The target was 30S ribosomal protein S8 from Archaea: MLHDPLADAISAVRNAEKAGKRECTIGKNSKMIREVLARMQETGYIEKFEVADTARGGKIKVLLSGKINDCKVIVPRYFVKKDEYEQWEKQFLPASGVGILLVSTSKGLASHRDVRGKLGGALVAYVY

The starting antibody Fv, numbered sequentially along each chain, was: VH: QVQLVQSGAEVKKPGASVKVSCRASGYTYKKYSVSWVRQAPGQGLEWMGWIIFNSEPTDYSQKLQGRVTMTTDTSTNTVYMELRTLQSDDTAVYYCARDDIGGDSADYGGGMDVWGQGTTVTVSS VL: DVVMTQSPLSLPVTLGQPASISCRSSQSFDDEFVQSYLNWFQQGPGQSPRRLIYKISNRSSGVPDRFSGSGSGTDFTLKISRVEAEDVGVYYCMQFYRNVVTFGGGTKVEIK

Predicted starting complex, target first:
Amino acid sequence: MLHDPLADAISAVRNAEKAGKRECTIGKNSKMIREVLARMQETGYIEKFEVADTARGGKIKVLLSGKINDCKVIVPRYFVKKDEYEQWEKQFLPASGVGILLVSTSKGLASHRDVRGKLGGALVAYVY
Amino acid sequence: QVQLVQSGAEVKKPGASVKVSCRASGYTYKKYSVSWVRQAPGQGLEWMGWIIFNSEPTDYSQKLQGRVTMTTDTSTNTVYMELRTLQSDDTAVYYCARDDIGGDSADYGGGMDVWGQGTTVTVSS
Amino acid sequence: DVVMTQSPLSLPVTLGQPASISCRSSQSFDDEFVQSYLNWFQQGPGQSPRRLIYKISNRSSGVPDRFSGSGSGTDFTLKISRVEAEDVGVYYCMQFYRNVVTFGGGTKVEIK
Repeated sequence: MLHDPLADAISAVRNAEKAGKRECTIGKNSKMIREVLARMQETGYIEKFEVADTARGGKIKVLLSGKINDCKVIVPRYFVKKDEYEQWEKQFLPASGVGILLVSTSKGLASHRDVRGKLGGALVAYVY
Repeated sequence: QVQLVQSGAEVKKPGASVKVSCRASGYTYKKYSVSWVRQAPGQGLEWMGWIIFNSEPTDYSQKLQGRVTMTTDTSTNTVYMELRTLQSDDTAVYYCARDDIGGDSADYGGGMDVWGQGTTVTVSS
Repeated sequence: DVVMTQSPLSLPVTLGQPASISCRSSQSFDDEFVQSYLNWFQQGPGQSPRRLIYKISNRSSGVPDRFSGSGSGTDFTLKISRVEAEDVGVYYCMQFYRNVVTFGGGTKVEIK
């Protein structure tokens, strides 16, 4: 069965974090995967990530911080208006102020916290 | 063995309402949405709307906006679709279908992977 | 609103021969801000629909490998490499875009 590369990447991160590993390797290197990892790094859910092995199409090495309790893609990518993030927080996140929704907006991939009340977009994933 | 079990056939008069239930068997709806799709006799599939289980987010087809309401009951693992102000052209088989939204599997869920058996609603004067 | 156009509307086929069904969307799948999904369903006589293909080319679990999906932009194709008797029924494409699900009009596959 063919896989969603982003879903596979996020599952690899989730599984490695649950196993207590310090790192994981993502075998597919795409702009969307890198943007998701960048937002996770900026919010402290991962320590960093690096693209390596570029001669073979590139792999992504992720350094884990132990701060992820759960992360998954949201499929399909539901569109959310700028003033509707609260109900989606209640659906995917465990408590007020905990975790982030990653939103694909016309201005790029963002945390819902940064675009609430300003910009709508498509829900991509959650992390908490 | 995931199944969606729908309520039984209904016969209604024009102007009435109908409420069809869809209950998950073998799992909970916790990280799923349910779409409702209807099919008039001899016709194709027509999407009615979706609802995220555990309540709040919904979106309805523009054609049915204002006449349709979808709700959930988490205690019985059930989704409801109510269609009001029925007319004869609402006669159809009504299906529920689930969409995986962020489940535990690496499965890609891309929508409507499990369908209910259908509920025939007949609207006649 | 998105319009999904399927062709042909009726497809008589010969057992063991290939078949091809087209689906065209009025909305391009190239929107980088919103991922759109293109799925294929089969509905046998008197049965509920079942999903064959999701996200253009991914075969659902339990679907024989004689079914394949392809396409990009606005044009998509479902192919059956060798038609079998159980392949009769109506085939639908479906797009999810900005919270709206749109089905194609259907292609009825019958054995000649």

All structures and outcomes below were computational predictions, and none was checked by experiment.

Round 1 changed heavy G to E at position 103 and heavy Y to V at position 108, and the variant ranked lower than the starting design. In CDR-H3, heavy E103 made a backbone hydrogen bond to target K72, while heavy V108 lost tyrosine's faint contact with target A7. The pose shifted, removing heavy I101's packing on target Y78 and heavy D104's salt bridge to target K72, which probably outweighed the new bond.

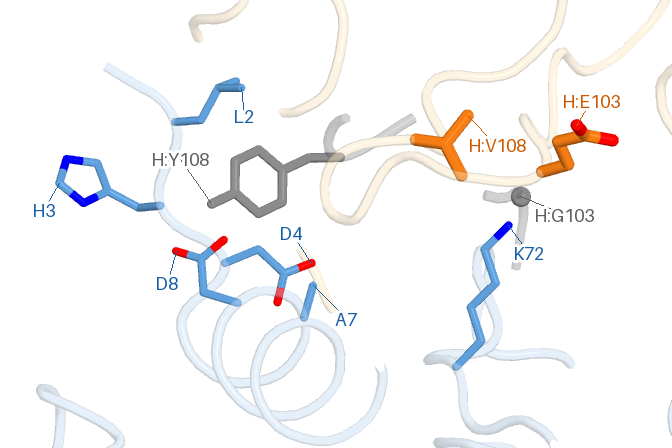
Heavy Y108V and G103E near target A7 and K72, with old side chains gray, new ones orange and target residues blue. Only one of the repeated predictions is pictured each time, with dashes for its possible hydrogen bonds; the description keeps to bonds found in a majority of the models.

Round 2 paired heavy Y to N at position 108 with light N to P at position 99, and ranked far lower. No reliable pose emerged. Light N99 in CDR-L3 had packed against target F79 and hydrogen-bonded to its backbone, a bond that proline's side chain cannot make, though the heavy mutation may also have contributed.

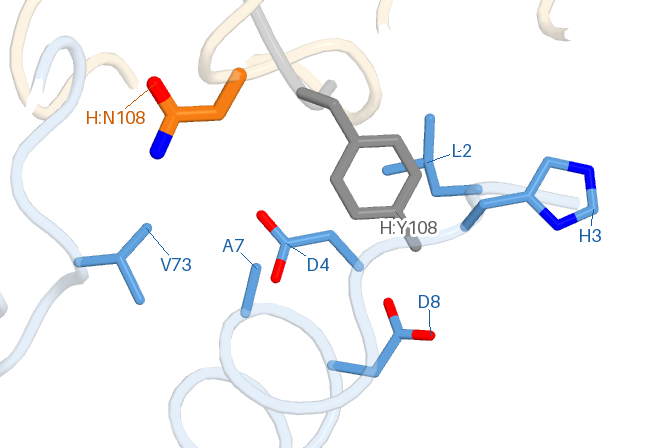
Heavy Y108N with target D4, A7 and V73.

Heavy I to E at position 52 and heavy I to V at position 101 ranked far lower in round 3. Heavy I52 in CDR-H2 had rested on target Y78, W88 and Q91; the glutamate instead paired with target K82 in a different pose. Heavy V101 lost its hold on target Y78. A charge probably suited this aromatic patch poorly.

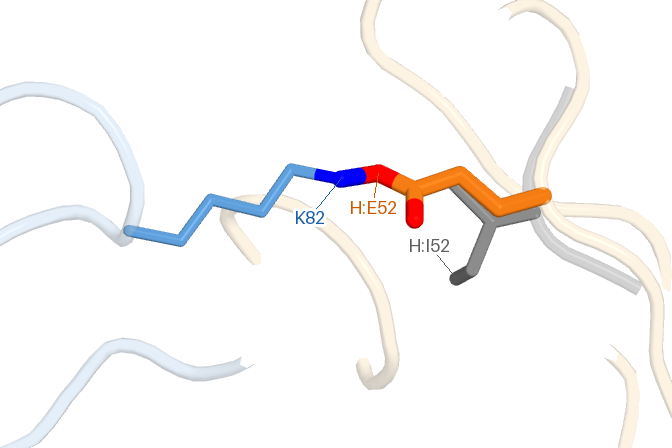
Heavy I52E with target K82, the old binder overlaid on the new pose.

Round 4, heavy G to S at position 102 with light F to Y at position 96, left the ranking about unchanged. The serine only grazed target K72. The tyrosine kept phenylalanine's packing on target P76, although both it and heavy I101 lost packing on target Y78. Retaining a ring was apparently tolerable, but neither mutation was kept.

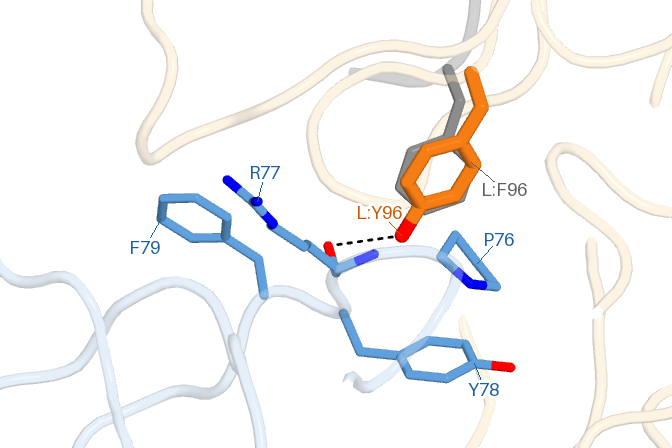
Light F96Y with target P76 and Y78.

Round 5 introduced heavy D to T at position 99 and light V to I at position 34, which ranked higher and became the current lead. Neither original residue had a stable target contact; heavy T99 now brushed target P76, and light I34 target A122. Heavy Y108 gained a hydrogen bond to the backbone of target V73, while heavy D104 lost its salt bridge. Removing a charge near a nonpolar loop may have helped, but the contacts did not settle the cause.

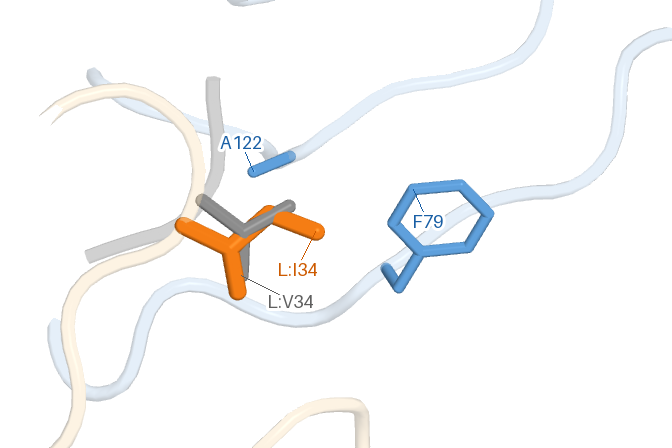
Light V34I with target F79 and A122.

In round 6, heavy S to N at position 55 and heavy G to P at position 109 ranked far below the current lead. Asparagine preserved the hydrogen bond to target Q91, proline packed more closely on target V75, and heavy D104's salt bridge returned. Heavy Y108, however, lost its bond to target V73. These changes hardly explained so large a drop; proline may have constrained CDR-H3 unfavorably.

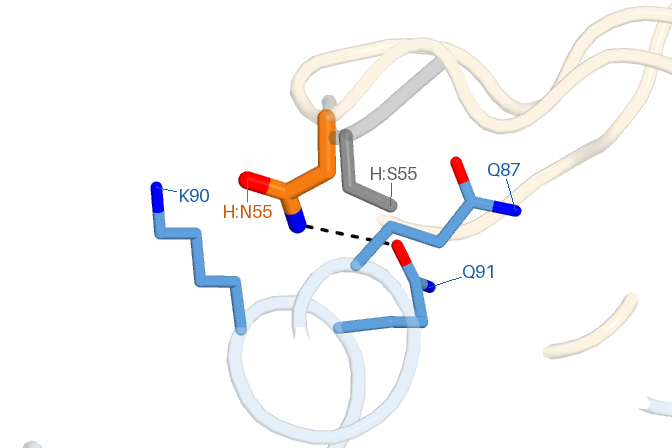
Heavy S55N with target Q87, K90 and Q91.

Round 7 combined heavy S to A at position 33, N to G at position 54 and G to I at position 102 with light F to W at position 33. It ranked higher, and all four mutations entered the current lead. Heavy I102 traded glycine's backbone bond to target K72 for packing on target K72, F92 and Y126. In CDR-L1, light W33 extended beyond target S104 to M32, E35, V36, L109 and V124, and its backbone bonded to target R77. Heavy A33 and G54 made only marginal contacts, but neighboring heavy S55 engaged target Q87, K90 and Q91 more fully. Greater nonpolar burial plausibly helped, although no mutation was isolated.

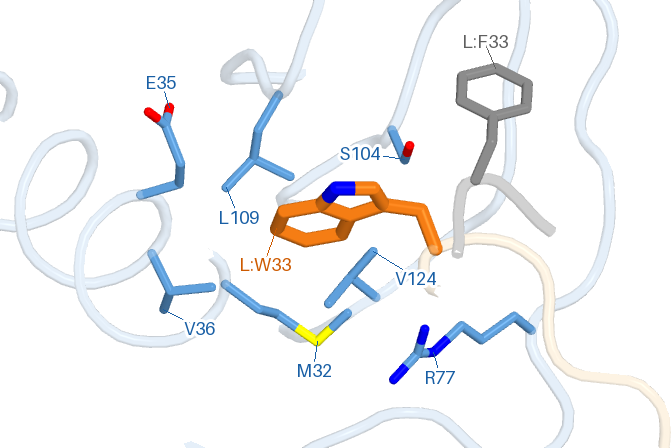
Light F33W with target M32, E35, V36, R77, S104, L109 and V124.

Heavy I to V at position 102 and light W to I at position 33 ranked level with the current lead in round 8 and were not adopted. Valine retained the packing on target K72, F92 and Y126. Light I33 exchanged tryptophan's broad contacts for target T105 and S106, while heavy Y108 gained packing on target A7. Tryptophan's reach therefore seemed dispensable in this combination.

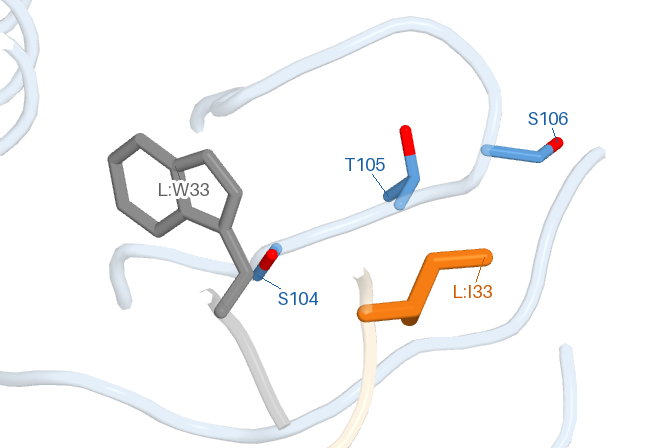
Light W33I with target S104, T105 and S106, the old binder overlaid on the new pose.

Round 9 changed heavy Y to F at position 108 and light F to G at position 96, and ranked far lower. The variant had no dependable placement on the target. Glycine removed the ring lying against target P76 and Y78, probably a greater loss than the hydroxyl of heavy Y108, which had packed on target V75.

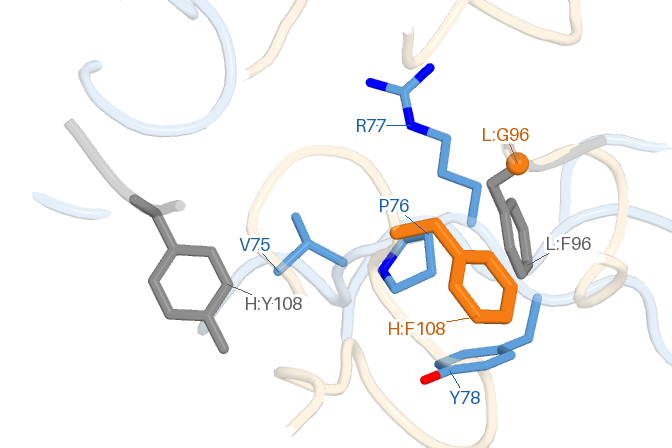
Light F96G and heavy Y108F with target V75, P76 and Y78, the variant overlaid on the earlier pose.

With heavy A to M at position 106 and light N to D at position 99, round 10 ranked far lower. Its pose was uncertain. Methionine may have crowded the spot where alanine met target H3 and D4, and aspartate lacked the amide donor that probably bonded to the backbone of target F79.

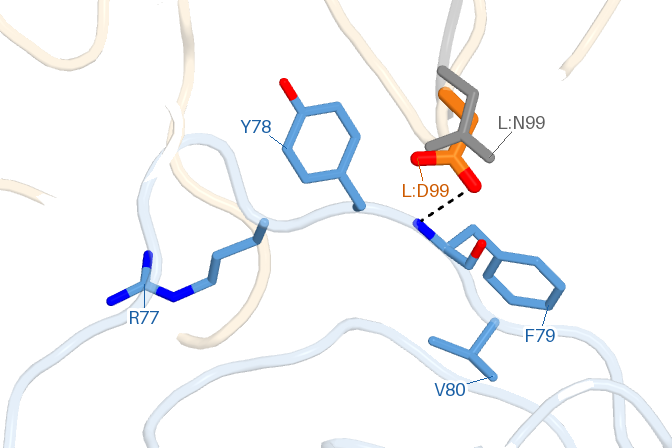
Light N99D with target Y78 and F79.

Round 11 brought heavy F to W at position 53, heavy G to T at position 54, light Y to R at position 37 and light R to L at position 98. The variant ranked far lower. Light R37 still met target V75 but lost P76 and placed a positive charge near target R77, whereas light L98 maintained packing on target F79. Heavy T54 only skimmed target K90 and Q91, heavy W53 lost a backbone bond to target Q91, and heavy S55 lost its bonds to the same residue. Both charge repulsion and a disturbed CDR-H2 were plausible causes.

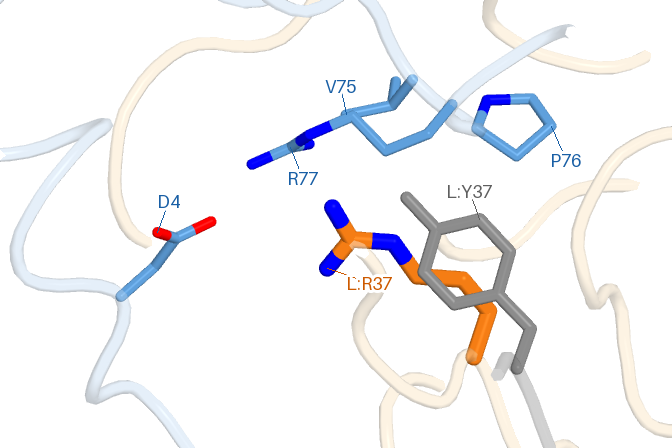
Light Y37R with target V75, P76 and R77.

Heavy S to Q at position 55, together with light N to D at position 99, ranked far lower in round 12. Again the complex could not be placed with confidence. Glutamine may have been too long for serine's close hydrogen bonding to target Q87 and Q91, but the aspartate, shared with round 10, could also have accounted for the drop.

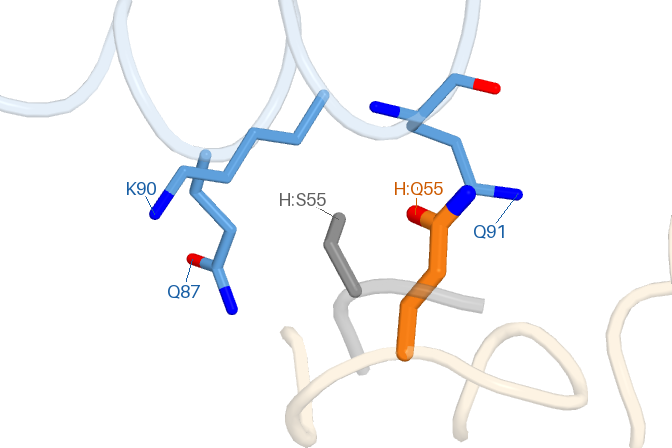
Heavy S55Q with target Q87, K90 and Q91, the variant overlaid on the earlier pose.

Round 13 changed heavy I to L at position 101, G to A at position 103 and A to D at position 106, plus light W to F at position 33. It ranked about the same, so the current lead stood. Heavy L101 and A103 preserved backbone pairing with target V75 and V73, respectively; leucine still packed on target Y78 and F92, and alanine added packing on both valines. Heavy D106 lost target H3 and D4, which heavy Y108 picked up, and light F33 retained only target S104. Gains and losses apparently balanced.

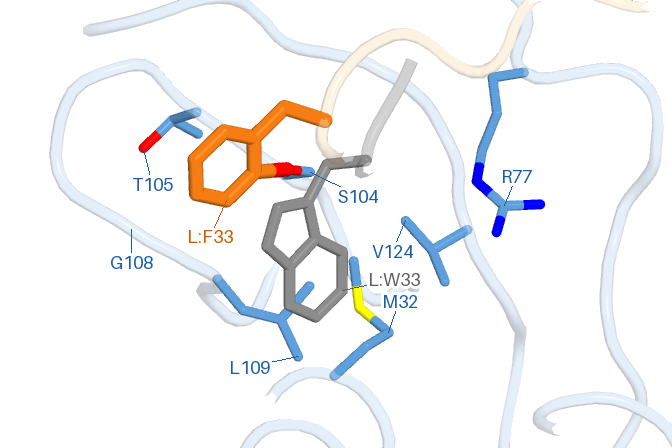
Light W33F with target M32, S104, L109 and V124.

In round 14, heavy A to K at position 33 and heavy Y to V at position 108 ranked lower. Lysine in CDR-H1 packed on target Y78, which alanine had only grazed, while valine weakened the contact with target V75. The same valine in round 1 suggested a cost from losing the ring, though lysine's charge may also have mattered.

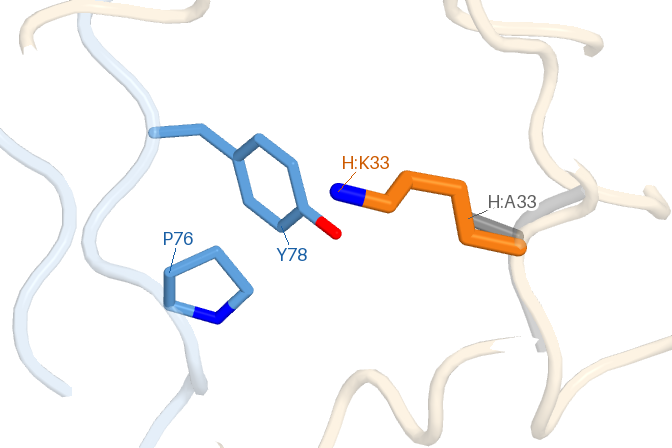
Heavy A33K with target P76 and Y78.

The mutations of round 15, heavy S to E at position 105 and light F to P at position 96, ranked far lower. Neither new residue held a stable target contact. Serine had lain near target A7 and D8, where another acid might be repelled. Proline gave up the packing on target P76 and Y78, and light Y37 also lost P76, again suggesting a need for the ring.

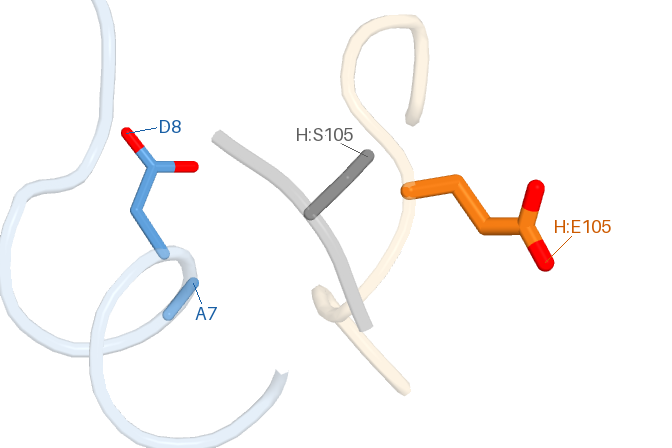
Heavy S105E with target A7 and D8.

Round 16 tested heavy I to W at position 101 with light W to L at position 33 and ranked lower. Heavy W101 packed on target V75 and F92 but lost the backbone pairing and the contact with target Y78. Light L33 kept only target S104. Because smaller residues at light position 33 had been tolerated before, bulk at heavy position 101 seemed the likelier cause.

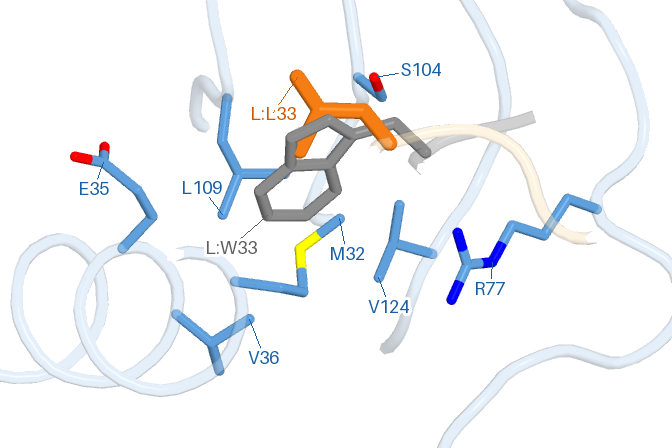
Light W33L with target M32, S104, L109 and V124.

Heavy T to N at position 99 and heavy D to N at position 100 ranked higher in round 17 and were carried forward. Like their predecessors, the asparagines made only light contacts: heavy N99 with target V75, P76 and Y78, and heavy N100 with target V75. Heavy Y108 gained packing on target D4. Removing another charge beside the nonpolar loop may have helped, but direct contacts explained little.

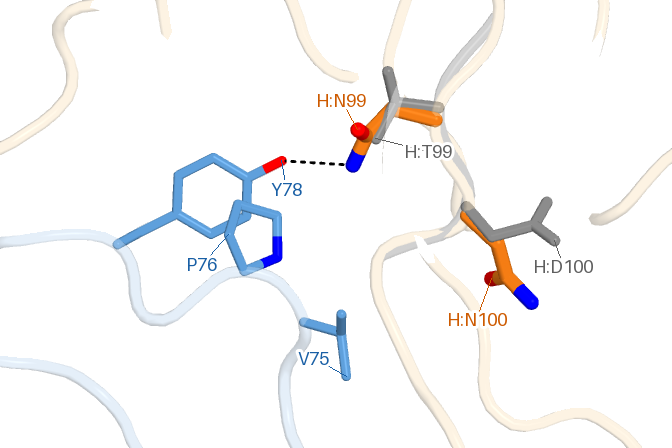
Heavy T99N and D100N with target V75, P76 and Y78.

This design was the best overall, combining the mutations of rounds 5, 7 and 17. It ranked far higher than the start and had a confidently predicted interface: VH: QVQLVQSGAEVKKPGASVKVSCRASGYTYKKYAVSWVRQAPGQGLEWMGWIIFGSEPTDYSQKLQGRVTMTTDTSTNTVYMELRTLQSDDTAVYYCARNNIIGDSADYGGGMDVWGQGTTVTVSS VL: DVVMTQSPLSLPVTLGQPASISCRSSQSFDDEWIQSYLNWFQQGPGQSPRRLIYKISNRSSGVPDRFSGSGSGTDFTLKISRVEAEDVGVYYCMQFYRNVVTFGGGTKVEIK

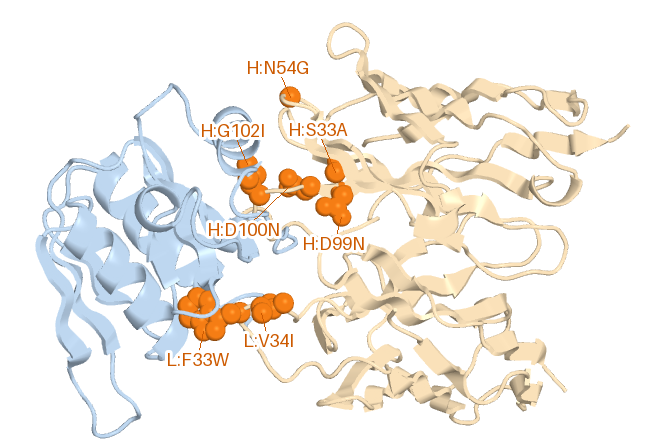
The final complex, with the target pale blue, the binder pale orange and side chains that differ from the start as orange spheres.

The predictions favored nonpolar cover over target V75, P76, Y78, W88 and F92, supplied by heavy W50, I52 and P57, medium-sized aliphatic residues at heavy positions 101 and 102, and aromatic rings at light positions 37 and 96. Heavy positions 101 and 103 paired backbones with target V75 and V73, with neutral residues preferred at heavy positions 99 and 100. Light position 33 accepted several hydrophobic side chains.

Around this core, the favored design placed heavy S55 against target Q87 and Q91, light N99 against target F79, and heavy S105 and Y108 against the helix bearing target D8. Heavy D104 formed salt bridges with target R14 and K72, and light K55 with target D4. Although mutations were never tested singly, the predictions argued against charge at heavy position 52, positive charge beside target R77, excess bulk at heavy positions 55 and 101, loss of the ring at light position 96, and replacement of heavy Y108 or light N99.